# Tuning a minibinder against a Bauldia universal stress protein

The surface this binder covers on its target, a universal stress protein family protein from Bauldia, has three parts: a largely hydrophobic strand and helix, a loop rich in aspartate and proline, and a region mixing charged and nonpolar side chains near the C-terminus. All structures and binding effects here are computed, not measured in a lab.

Target: MSQTQGSTIRDILVVVDLGGERRATVVAADLARRTGAHLTGLSLVYDPTIPVYTFAAPIPTDFVVAAREQSETEAKAAMAAFEAIGQRAGIPIESRLGETLTGDGFLAVIRNAIFADIAVIGQDDPDRPEPSRDTLIEALLFQAGVPTLVVPFAGVSEFVPDKVVIGWNGSAAAGRAVRAAMPLLATAKEVLVAMVDEGREQVGEPGADIGAYLARHDLNVTVRTIGDMPNGAGQALLSFAADEEANWMVMGAYGHSRIREFLLGGATRHILANATLPILMSH

Starting binder, 65 residues: SKETLKLVRDIDIGGYRVLMYRIDDEDNPNGEDRRYLIEVYKYDEDGENATLAFVLLYQSRWRRR

Co-folded model of the target and the binder:
């Protein structure tokens, strides 16, 4: 049971929330407790690299120094908070302090993530933004290639496996997400496969194979075709999950590289911006 | 469309006060096109007054249109 890819979760990495209620950290600890996995908490000190546009003047050197020191203070507070959360959950933990460097592509995150079965990270909160959250999620999904549980910034404080929606489009990324999710799907009471009808003719019976595969894993599976929506498949999936009162979602992370940049697919971008439940994604 | 500002962070960093505003666009309520205006003020030697030092505009990397 514990020896096959996607059948056992033994190592979980969380990118520790710098502040707020630290929902992703709390959910990661709950997931680790449920699975018996080891939890590594990575708290990051950020390079105070400036956003794309500047109006007034070059940024003063003393501000850059002070901003780095503030980031170090916040990361150390995050480490202490992570340790307290892990102690309350009674799980084996390891707390790490990592640093980002200008132009290094989040090497500290990638080095840790390649040894994780699942990474956990919080959705960007528009009222309490954290540095580089968007690019960290991309680094986990597309550079480290680790299955990543994205936790909404509001509305959750535990991992509840009971009812799950699988967003299914027949892609290899969706297949990898399902395989990574299998240890958690095995504890679900109800598994809903959702396929968005985009008005395109499909070869064969696209839902039949995923349905049969999941049934051979002894899952209580139902396959549904759902209607598209004006804002695309991502909106359709989130609306369906809300209507079914699902606890979490599984889907492929879609994007493509063009000349050393990553462009997210529309559904992936919509879901990451608007998540209302934990979403396990894989590229 | 009409844009409004919401203060989301007000913090002292060294001898500076940093005010971060989320730019809300009434035509994009889902937050996919997130932008932030960051005003950084420098305190005088007495710490009683602050003068605008520089302004930054931050835009989400996911906005690739």
């Amino acid at each position: 049971m514990s020896q096959t890819q996607g059948s056992t979760i033994r190592d979980i990495l969380v990118v520790v929330d710098l502040g707020g209620e630290r929902r992703a950290t709390v959910v990661a600890a709950d997931l680790a407790r449920r699975t018996g996995a080891h939890l590594t908490g990575l708290s990051l000190v950020y390079d105070p690299t400036i956003p794309v546009y500047t109006f007034a003047a070059p940024i003063p050197t003393d501000f850059v120094v002070a901003a780095r020191e503030q980031s170090e203070t916040e990361a150390k507070a995050a480490m202490a908070a992570f340790e307290a959360i892990g102690q309350r959950a009674g799980i084996p933990i390891e707390s790490r302090l990592g640093e980002t460097l200008t132009g290094d592509g989040f090497l500290a995150v990638i080095r840790n993530a390649i040894f994780a079965d699942i990474a956990v990270i919080g959705q960007d909160d528009p009222d309490r933004p954290e540095p580089s959250r968007d690019t960290l999620i991309e680094a986990l999904l597309f550079q480290a290639g680790v299955p990543t549980l994205v936790v909404p910034f509001a509305g959750v404080s535990e991992f509840v496996p009971d009812k799950v929606v699988i967003g299914w489009n027949g892609s290899a990324a969706a297949g990898r997400a399902v395989r990574a999710a299998m240890p958690l799907l095995a504890t679900a009471k109800e598994v809903l496969v959702a396929m968005v009808d985009e008005g395109r003719e499909q070869v064969g019976e696209p839902g039949a194979d995923i349905g049969a595969y999941l049934a051979r894993h002894d899952l209580n599976v139902t396959v549904r075709t759902i209607g598209d929506m004006p804002n695309g498949a991502g909106q359709a999936l989130l609306s369906f999950a809300a209507d079914e009162e699902a606890n979490w979602m599984v889907m492929g992370a879609y994007g493509h590289s063009r000349i050393r940049e990553f462009l997210l697919g529309g559904a992936t971008r919509h879901i990451l911006a608007n998540a209302t439940l934990p979403i396990l994604m894989s590229h | 469309s009409k844009e409004t500002l919401k203060l989301v962070r007000d913090i002292d960093i060294g001898g500076y006060r940093v005010l971060m505003y989320r730019i809300d666009d009434e035509d994009n309520p889902n937050g996919e096109d997130r932008r932030y205006l960051i005003e950084v003020y420098k305190y005088d030697e007495d710490g009683e007054n602050a003068t605008l030092a520089f302004v930054l505009l931050y835009q989400s990397r996911w906005r690739r249109r």

Each mutant is built on, and compared with, the current lead. Swapped residues always belong to the binder, and the partners they touch belong to the target.

## 1. Positions 8 and 32

Valine 8 goes to alanine and glutamate 32 to glutamine. Val8 rests on the target's Asp127, while Glu32 hydrogen-bonds to His270 and lies against Ala273.

Computed binding goes down. Ala8 still touches Asp127 and Gln32 keeps the hydrogen bond, but the Ala273 contact disappears. Thinner packing or the lost negative charge could be responsible.

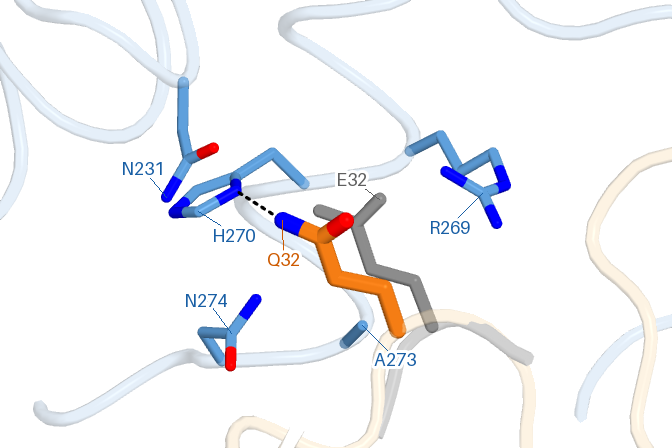
Glutamate 32 to glutamine near the target's Arg269, His270 and Ala273, with the old side chain gray, the new one orange and target residues blue. Dashes in these pictures mark polar contacts in a single prediction; only those that persist from model to model count as bonds in the text.

## 2. Positions 13 and 60

This mutant takes isoleucine 13 to tyrosine and serine 60 to glutamate. Ile13 sits on the target's helix at Phe63, Ala66, Ala67 and Gln70, and Ser60 hydrogen-bonds to Asp134.

Predicted binding is sharply reduced, and no reliable binding mode emerges. Tyrosine may suit the helix poorly, or glutamate may repel Asp134.

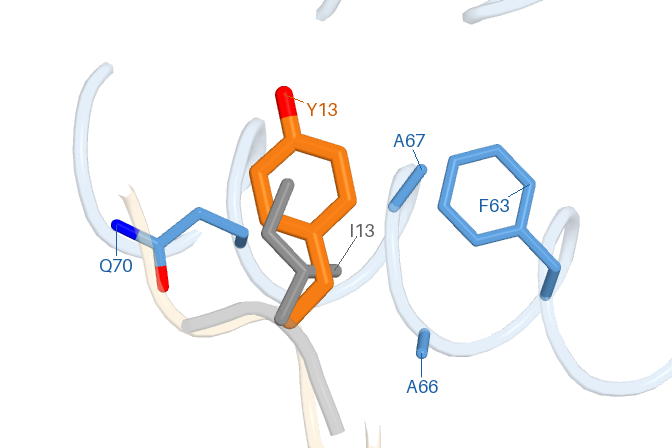
Isoleucine 13 to tyrosine beside the target's Phe63, Ala66, Ala67 and Gln70.

## 3. Positions 34 and 40

The swaps are arginine 34 to isoleucine and valine 40 to phenylalanine. Arg34 forms a salt bridge with the target's Asp124 and leans on Pro126, while Val40 touches Phe63.

The pair is predicted to impair binding severely, leaving the binder's placement uncertain. Isoleucine cannot form the salt bridge, and phenylalanine might crowd Phe63.

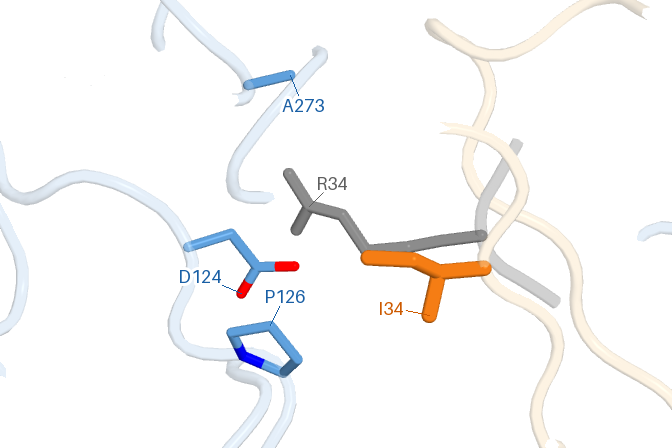
Arginine 34 to isoleucine near the target's Asp124 and Pro126.

## 4. Positions 54 and 64

Here phenylalanine 54 goes to tyrosine and arginine 64 to lysine. Phe54 nestles among the target's Ile59, Pro60 and Phe63, whereas Arg64 has no consistent partner.

Computed binding goes down steeply, with no trustworthy arrangement of the complex. Adding a hydroxyl to a hydrophobic cluster is the likelier cause, though neither swap is tested alone.

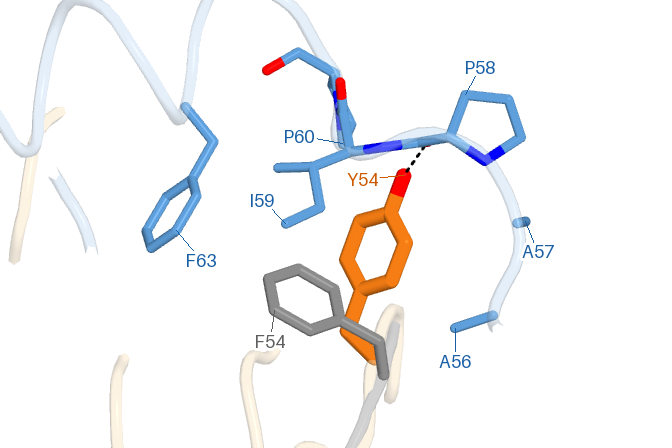
Phenylalanine 54 to tyrosine among the target's Ile59, Pro60 and Phe63.

## 5. Positions 8, 56 and 60

Valine 8 goes to threonine, leucine 56 to phenylalanine and serine 60 to asparagine. The old residues contact, respectively, the target's Asp127, its Thr54 and Ile59, and its Asp134.

Predicted binding is reduced. Thr8 stays on Asp127, Phe56 keeps Thr54 but loses Ile59, and Asn60 hydrogen-bonds to Asp124 instead of Asp134. The binder's Tyr58 gains a hydrogen bond to the Ser132 backbone, apparently too little to compensate.

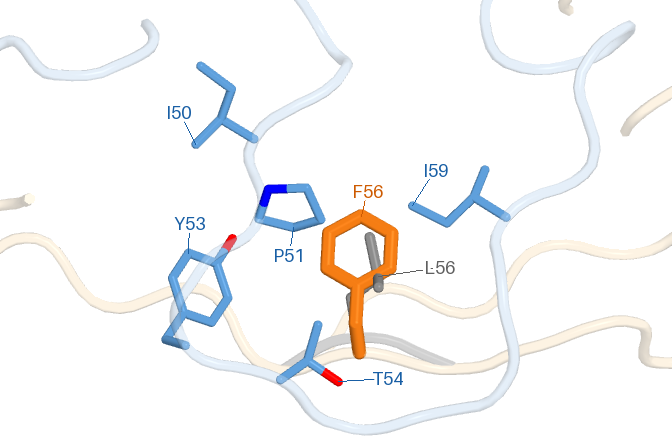
Leucine 56 to phenylalanine near the target's Thr54 and Ile59.

## 6. Positions 9 and 32

Next come arginine 9 to leucine and glutamate 32 to methionine. Arg9 forms a salt bridge with the target's Glu74, and Glu32 holds His270 and Ala273.

These swaps are predicted to impair binding. Leu9 finds no regular partner, and Met32 only grazes Arg269, His270 and Asn274. Two polar interactions have probably been given up for little hydrophobic packing.

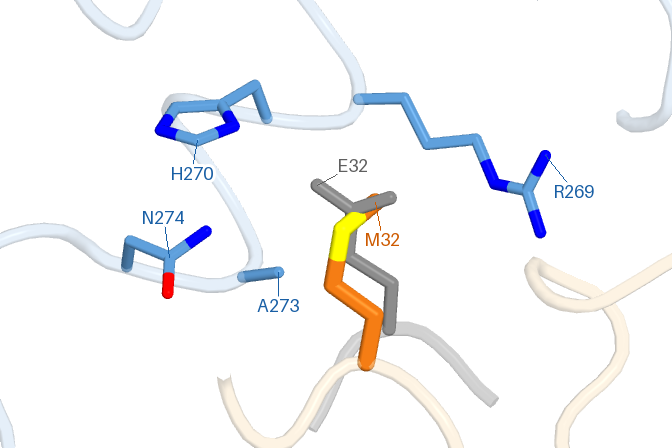
Glutamate 32 to methionine near the target's Arg269, His270, Ala273 and Asn274.

## 7. Positions 48 and 58

Glutamate 48 goes to lysine and tyrosine 58 to arginine. Glu48 has no lasting target contact, and Tyr58 lies against the target's Pro51.

Computed binding goes up, and this mutant becomes the current lead. Lys48 also lacks a partner, Arg58 merely brushes Asp124, Pro129, Glu130 and Pro131, and the binder's Leu56 loses Thr54 and Ile59. These contacts don't explain the gain, although extra positive charge may suit the acidic loop.

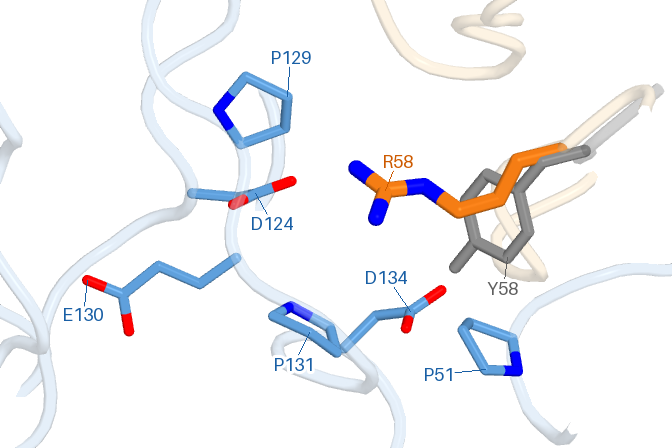
Tyrosine 58 to arginine near the target's Pro51, Asp124, Glu130 and Pro131.

## 8. Positions 36, 54 and 58

This mutant combines tyrosine 36 to leucine, phenylalanine 54 to tyrosine and arginine 58 to isoleucine. Tyr36 hydrogen-bonds to the target's Pro126 backbone and covers Pro129, Phe54 occupies the hydrophobic cluster, and Arg58 skims the acidic loop.

Predicted binding is greatly reduced. Leu36 retains only Pro129, and Ile58 touches Pro131. Tyr54 lies along target residues Ala56 through Pro60 and hydrogen-bonds to the Ala57 backbone, without touching Phe63. The binder's Arg34 gains salt bridges to Asp124 and Asp134 but leaves Pro126. Both Tyr54 mutants fare badly, suggesting that the hydroxyl draws the ring away from a better site.

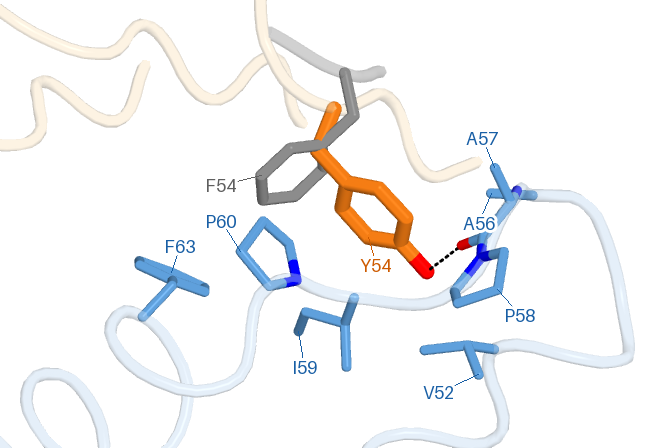
Phenylalanine 54 to tyrosine beside the target's Ala57, Ile59, Pro60 and Phe63.

## 9. Positions 11 and 36

The swaps are isoleucine 11 to phenylalanine and tyrosine 36 to phenylalanine. Ile11 touches the target's Gln70, and Tyr36 engages the Pro126 backbone and Pro129.

Computed binding goes down. Phe11 makes no persistent contact, and Phe36 touches both prolines but cannot hydrogen-bond. The binder's Arg9 also trades Glu74 for the like-charged Arg128. Both replacements of Tyr36 lose the backbone bond, so its hydroxyl plausibly matters.

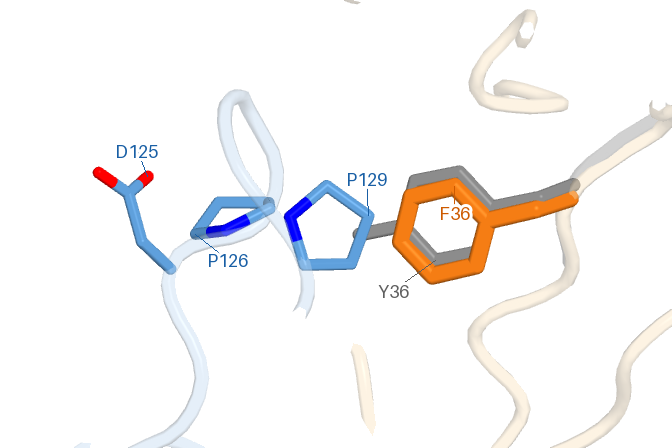
Tyrosine 36 to phenylalanine beside the target's Pro126 and Pro129.

## 10. Positions 24, 28 and 57

Aspartate 24 goes to glutamate, asparagine 28 to aspartate and leucine 57 to tyrosine. The first two have no stable target contacts, and Leu57 now only brushes the target's Tyr53, Thr54 and Phe55.

The combination is predicted to improve binding, and all three swaps join the current lead. Glu24 and Asp28 remain without partners, and Tyr57 lightly touches Val52, Tyr53 and Thr54. Elsewhere, the binder's Lys6 gains packing on Asp127, Arg34 pairs with Asp124, and Leu56 regains Ile59. The benefit may be indirect and cannot be assigned to one swap.

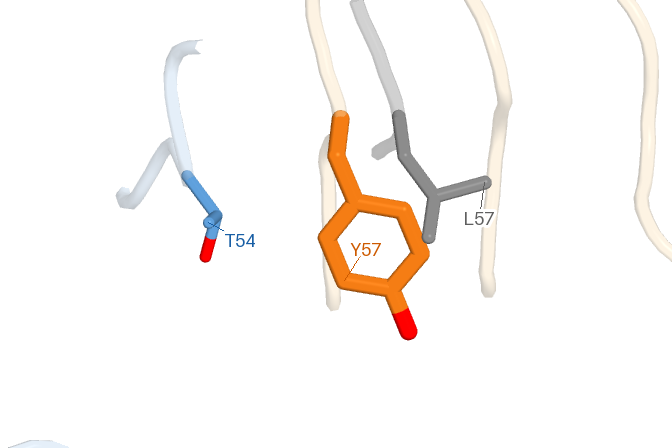
Leucine 57 to tyrosine next to the target's Thr54.

## 11. Positions 11, 14 and 16

Here isoleucine 11 goes to histidine, glycine 14 to aspartate and tyrosine 16 to threonine. Ile11 and Gly14 just reach the target's Gln70 and Ala66, respectively. Tyr16 lies against Asp62 and Phe63 and hydrogen-bonds to Asp62.

Predicted binding is drastically reduced, and the binder has no dependable placement. Threonine is probably too short to do tyrosine's two jobs, and replacing glycine may also strain the binder's loop.

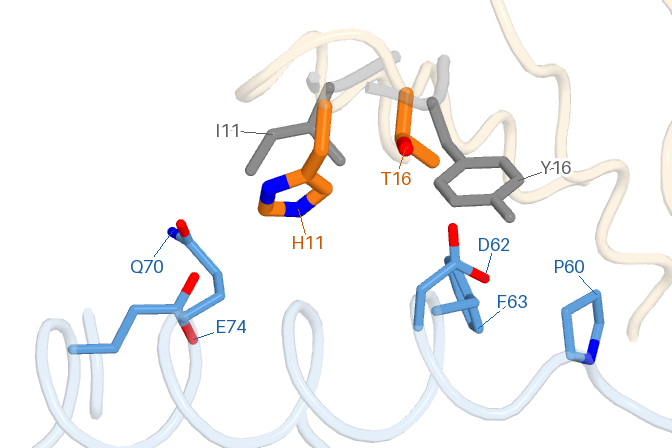
Tyrosine 16 to threonine and isoleucine 11 to histidine near the target's Asp62, Phe63 and Gln70, with the mutant laid onto the earlier design's pose.

## 12. Positions 13, 34 and 62

Isoleucine 13 goes to tyrosine, arginine 34 to leucine and tryptophan 62 to valine. Ile13 covers the target's Ala66, Ala67 and Gln70, and Arg34 holds Asp124 and Pro126. Trp62 sits among Asp134, Ile137, Phe262, Leu264 and Leu272.

Computed binding goes down heavily. Tyr13 keeps the helix contacts and adds Phe63, but Leu34 loses the salt bridge and Val62 only grazes Arg269. The binder's Glu32 also loses Arg269 and Ala273, and Arg61 its backbone bond to Phe262. Vacating the tryptophan's pocket is probably costly, though the other two positions also figure in earlier steep drops.

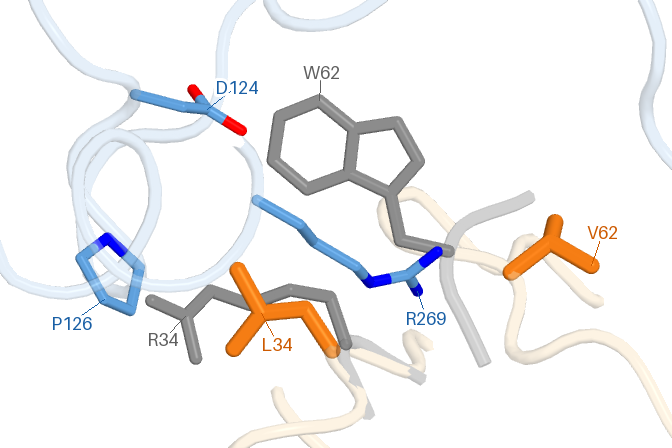
Tryptophan 62 to valine and arginine 34 to leucine near the target's Asp124, Pro126 and Arg269, with the old binder laid onto the new pose.

## 13. Positions 30, 32 and 57

This mutant takes asparagine 30 to aspartate, glutamate 32 to aspartate and tyrosine 57 to phenylalanine. Asn30 brushes the target's Asn274, and Tyr57 skims Val52 through Thr54. Glu32 now forms a salt bridge with Arg269 besides holding His270 and Ala273.

The swaps are predicted to impair binding. Phe57 gains a backbone hydrogen bond to Tyr53 and packs against Phe55, but Asp30 has no firm contact and Asp32 just reaches Asn274. The binder's Arg61 and Trp62 both lose Phe262. Aspartate seems too short for glutamate's partners, despite having the same charge.

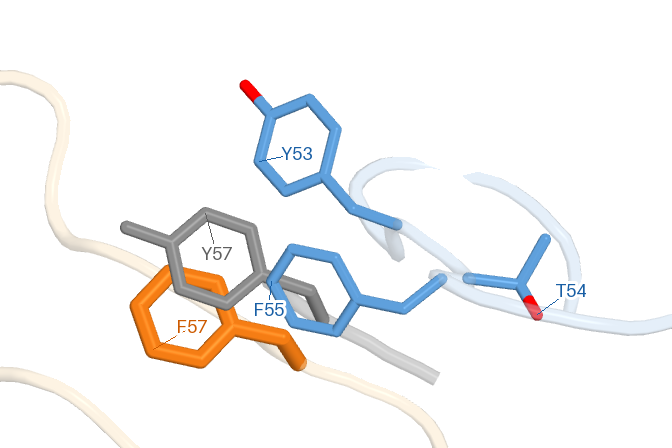
Tyrosine 57 to phenylalanine beside the target's Tyr53, Thr54 and Phe55.

## 14. Positions 16 and 18

Tyrosine 16 goes to asparagine and valine 18 to serine. Both old residues press on the target's Phe63, and Tyr16 also hydrogen-bonds to Asp62.

Predicted binding is strongly reduced. Asn16 keeps Phe63 but loses Asp62, and Ser18 hardly reaches Phe63. The binder's Met20 also leaves Pro129, and Glu32 leaves His270 and Ala273. Small polar side chains probably cover Phe63 poorly, loosening the wider interface.

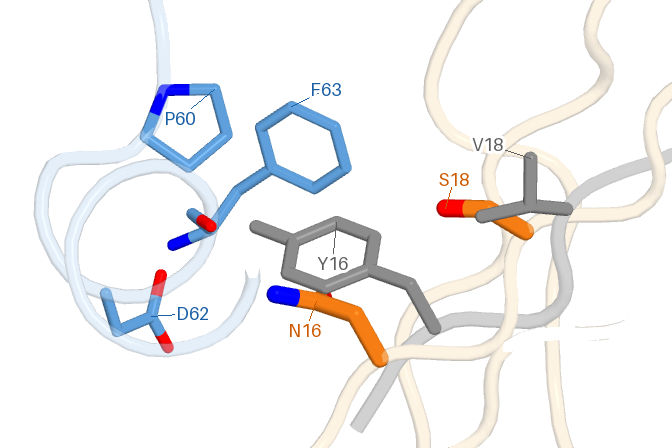
Tyrosine 16 to asparagine and valine 18 to serine beside the target's Asp62 and Phe63.

## 15. Positions 32, 37 and 57

The swaps are glutamate 32 to tyrosine, leucine 37 to histidine and tyrosine 57 to phenylalanine. Glu32 engages the target's Arg269, His270 and Ala273, Leu37 has no regular partner, and Tyr57 skims Val52 through Thr54.

Predicted binding is essentially unchanged, so the current lead stays. Tyr32 touches all three of glutamate's partners and keeps the His270 hydrogen bond, while His37 finds no partner. Phe57 bonds to the Tyr53 backbone and packs against Tyr53 and Phe55. The binder's Asn30 gains hydrogen bonds to Asn231 and Asn274, but Arg61 loses Glu138, Glu261 and Phe262. Gains and losses may cancel, and reach plus hydrogen bonding may matter more than charge at position 32.

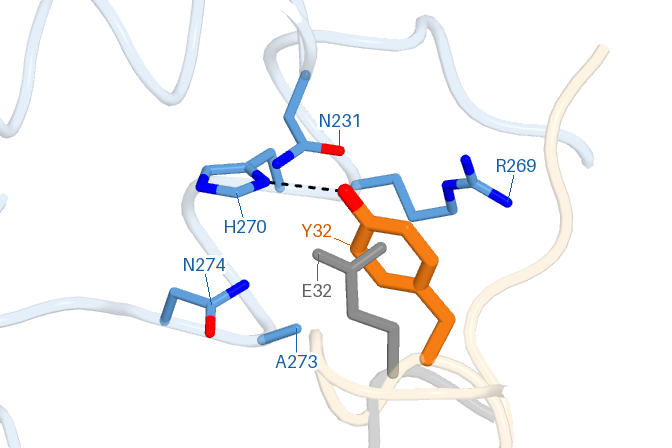
Glutamate 32 to tyrosine near the target's Arg269, His270 and Ala273.

## The best design

Mutant 10 is the best overall, with a confidently modelled interface and far better predicted binding than the start. It carries Lys48 and Arg58 from mutant 7, plus Glu24, Asp28 and Tyr57.

Final binder: SKETLKLVRDIDIGGYRVLMYRIEDEDDPNGEDRRYLIEVYKYDEDGKNATLAFVLYRQSRWRRR

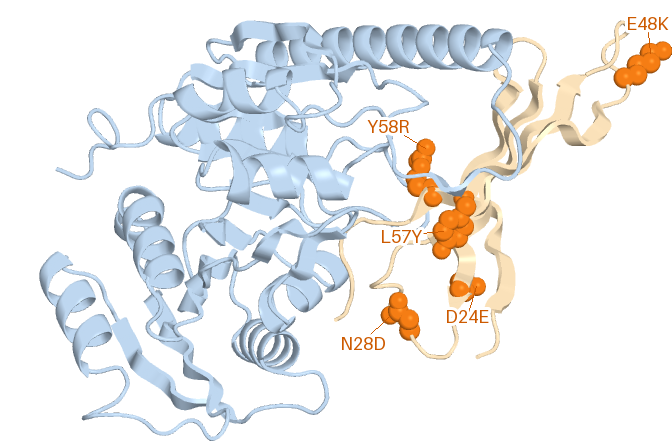
The final complex, with the target pale blue, the binder pale orange and side chains that differ from the start as orange spheres.

## What this target wants

Because the swaps come in groups, each preference is an inference. Around the target's Phe63 and its helix, the predictions favor hydrophobic cover from the binder's Ile13, Val18, Val40 and Phe54, with Tyr16 supplying both a ring and a hydrogen bond to Asp62.

At the acidic loop, they favor the binder's Arg34 facing Asp124 and Tyr36 bonding to the Pro126 backbone. The binder's Lys6 and Arg22 pair with Asp127, Lys42 with Asp62, and Arg9 with Glu74, although of these four only Arg9 is varied.

Toward the target's C-terminus, they favor a large aromatic at binder position 62, a small hydrogen-bond donor at 60, and a long hydrogen-bonding side chain at 32, either glutamate or tyrosine.

The predictions disfavor tyrosine at binder positions 13 and 54, small polar residues at 16 and 18, aliphatic replacements for Arg9 or Arg34, losing the Tyr36 hydroxyl, and shrinking Glu32 or Trp62. Both predicted gains come from residues that touch the target lightly or not at all, with the main anchors left intact.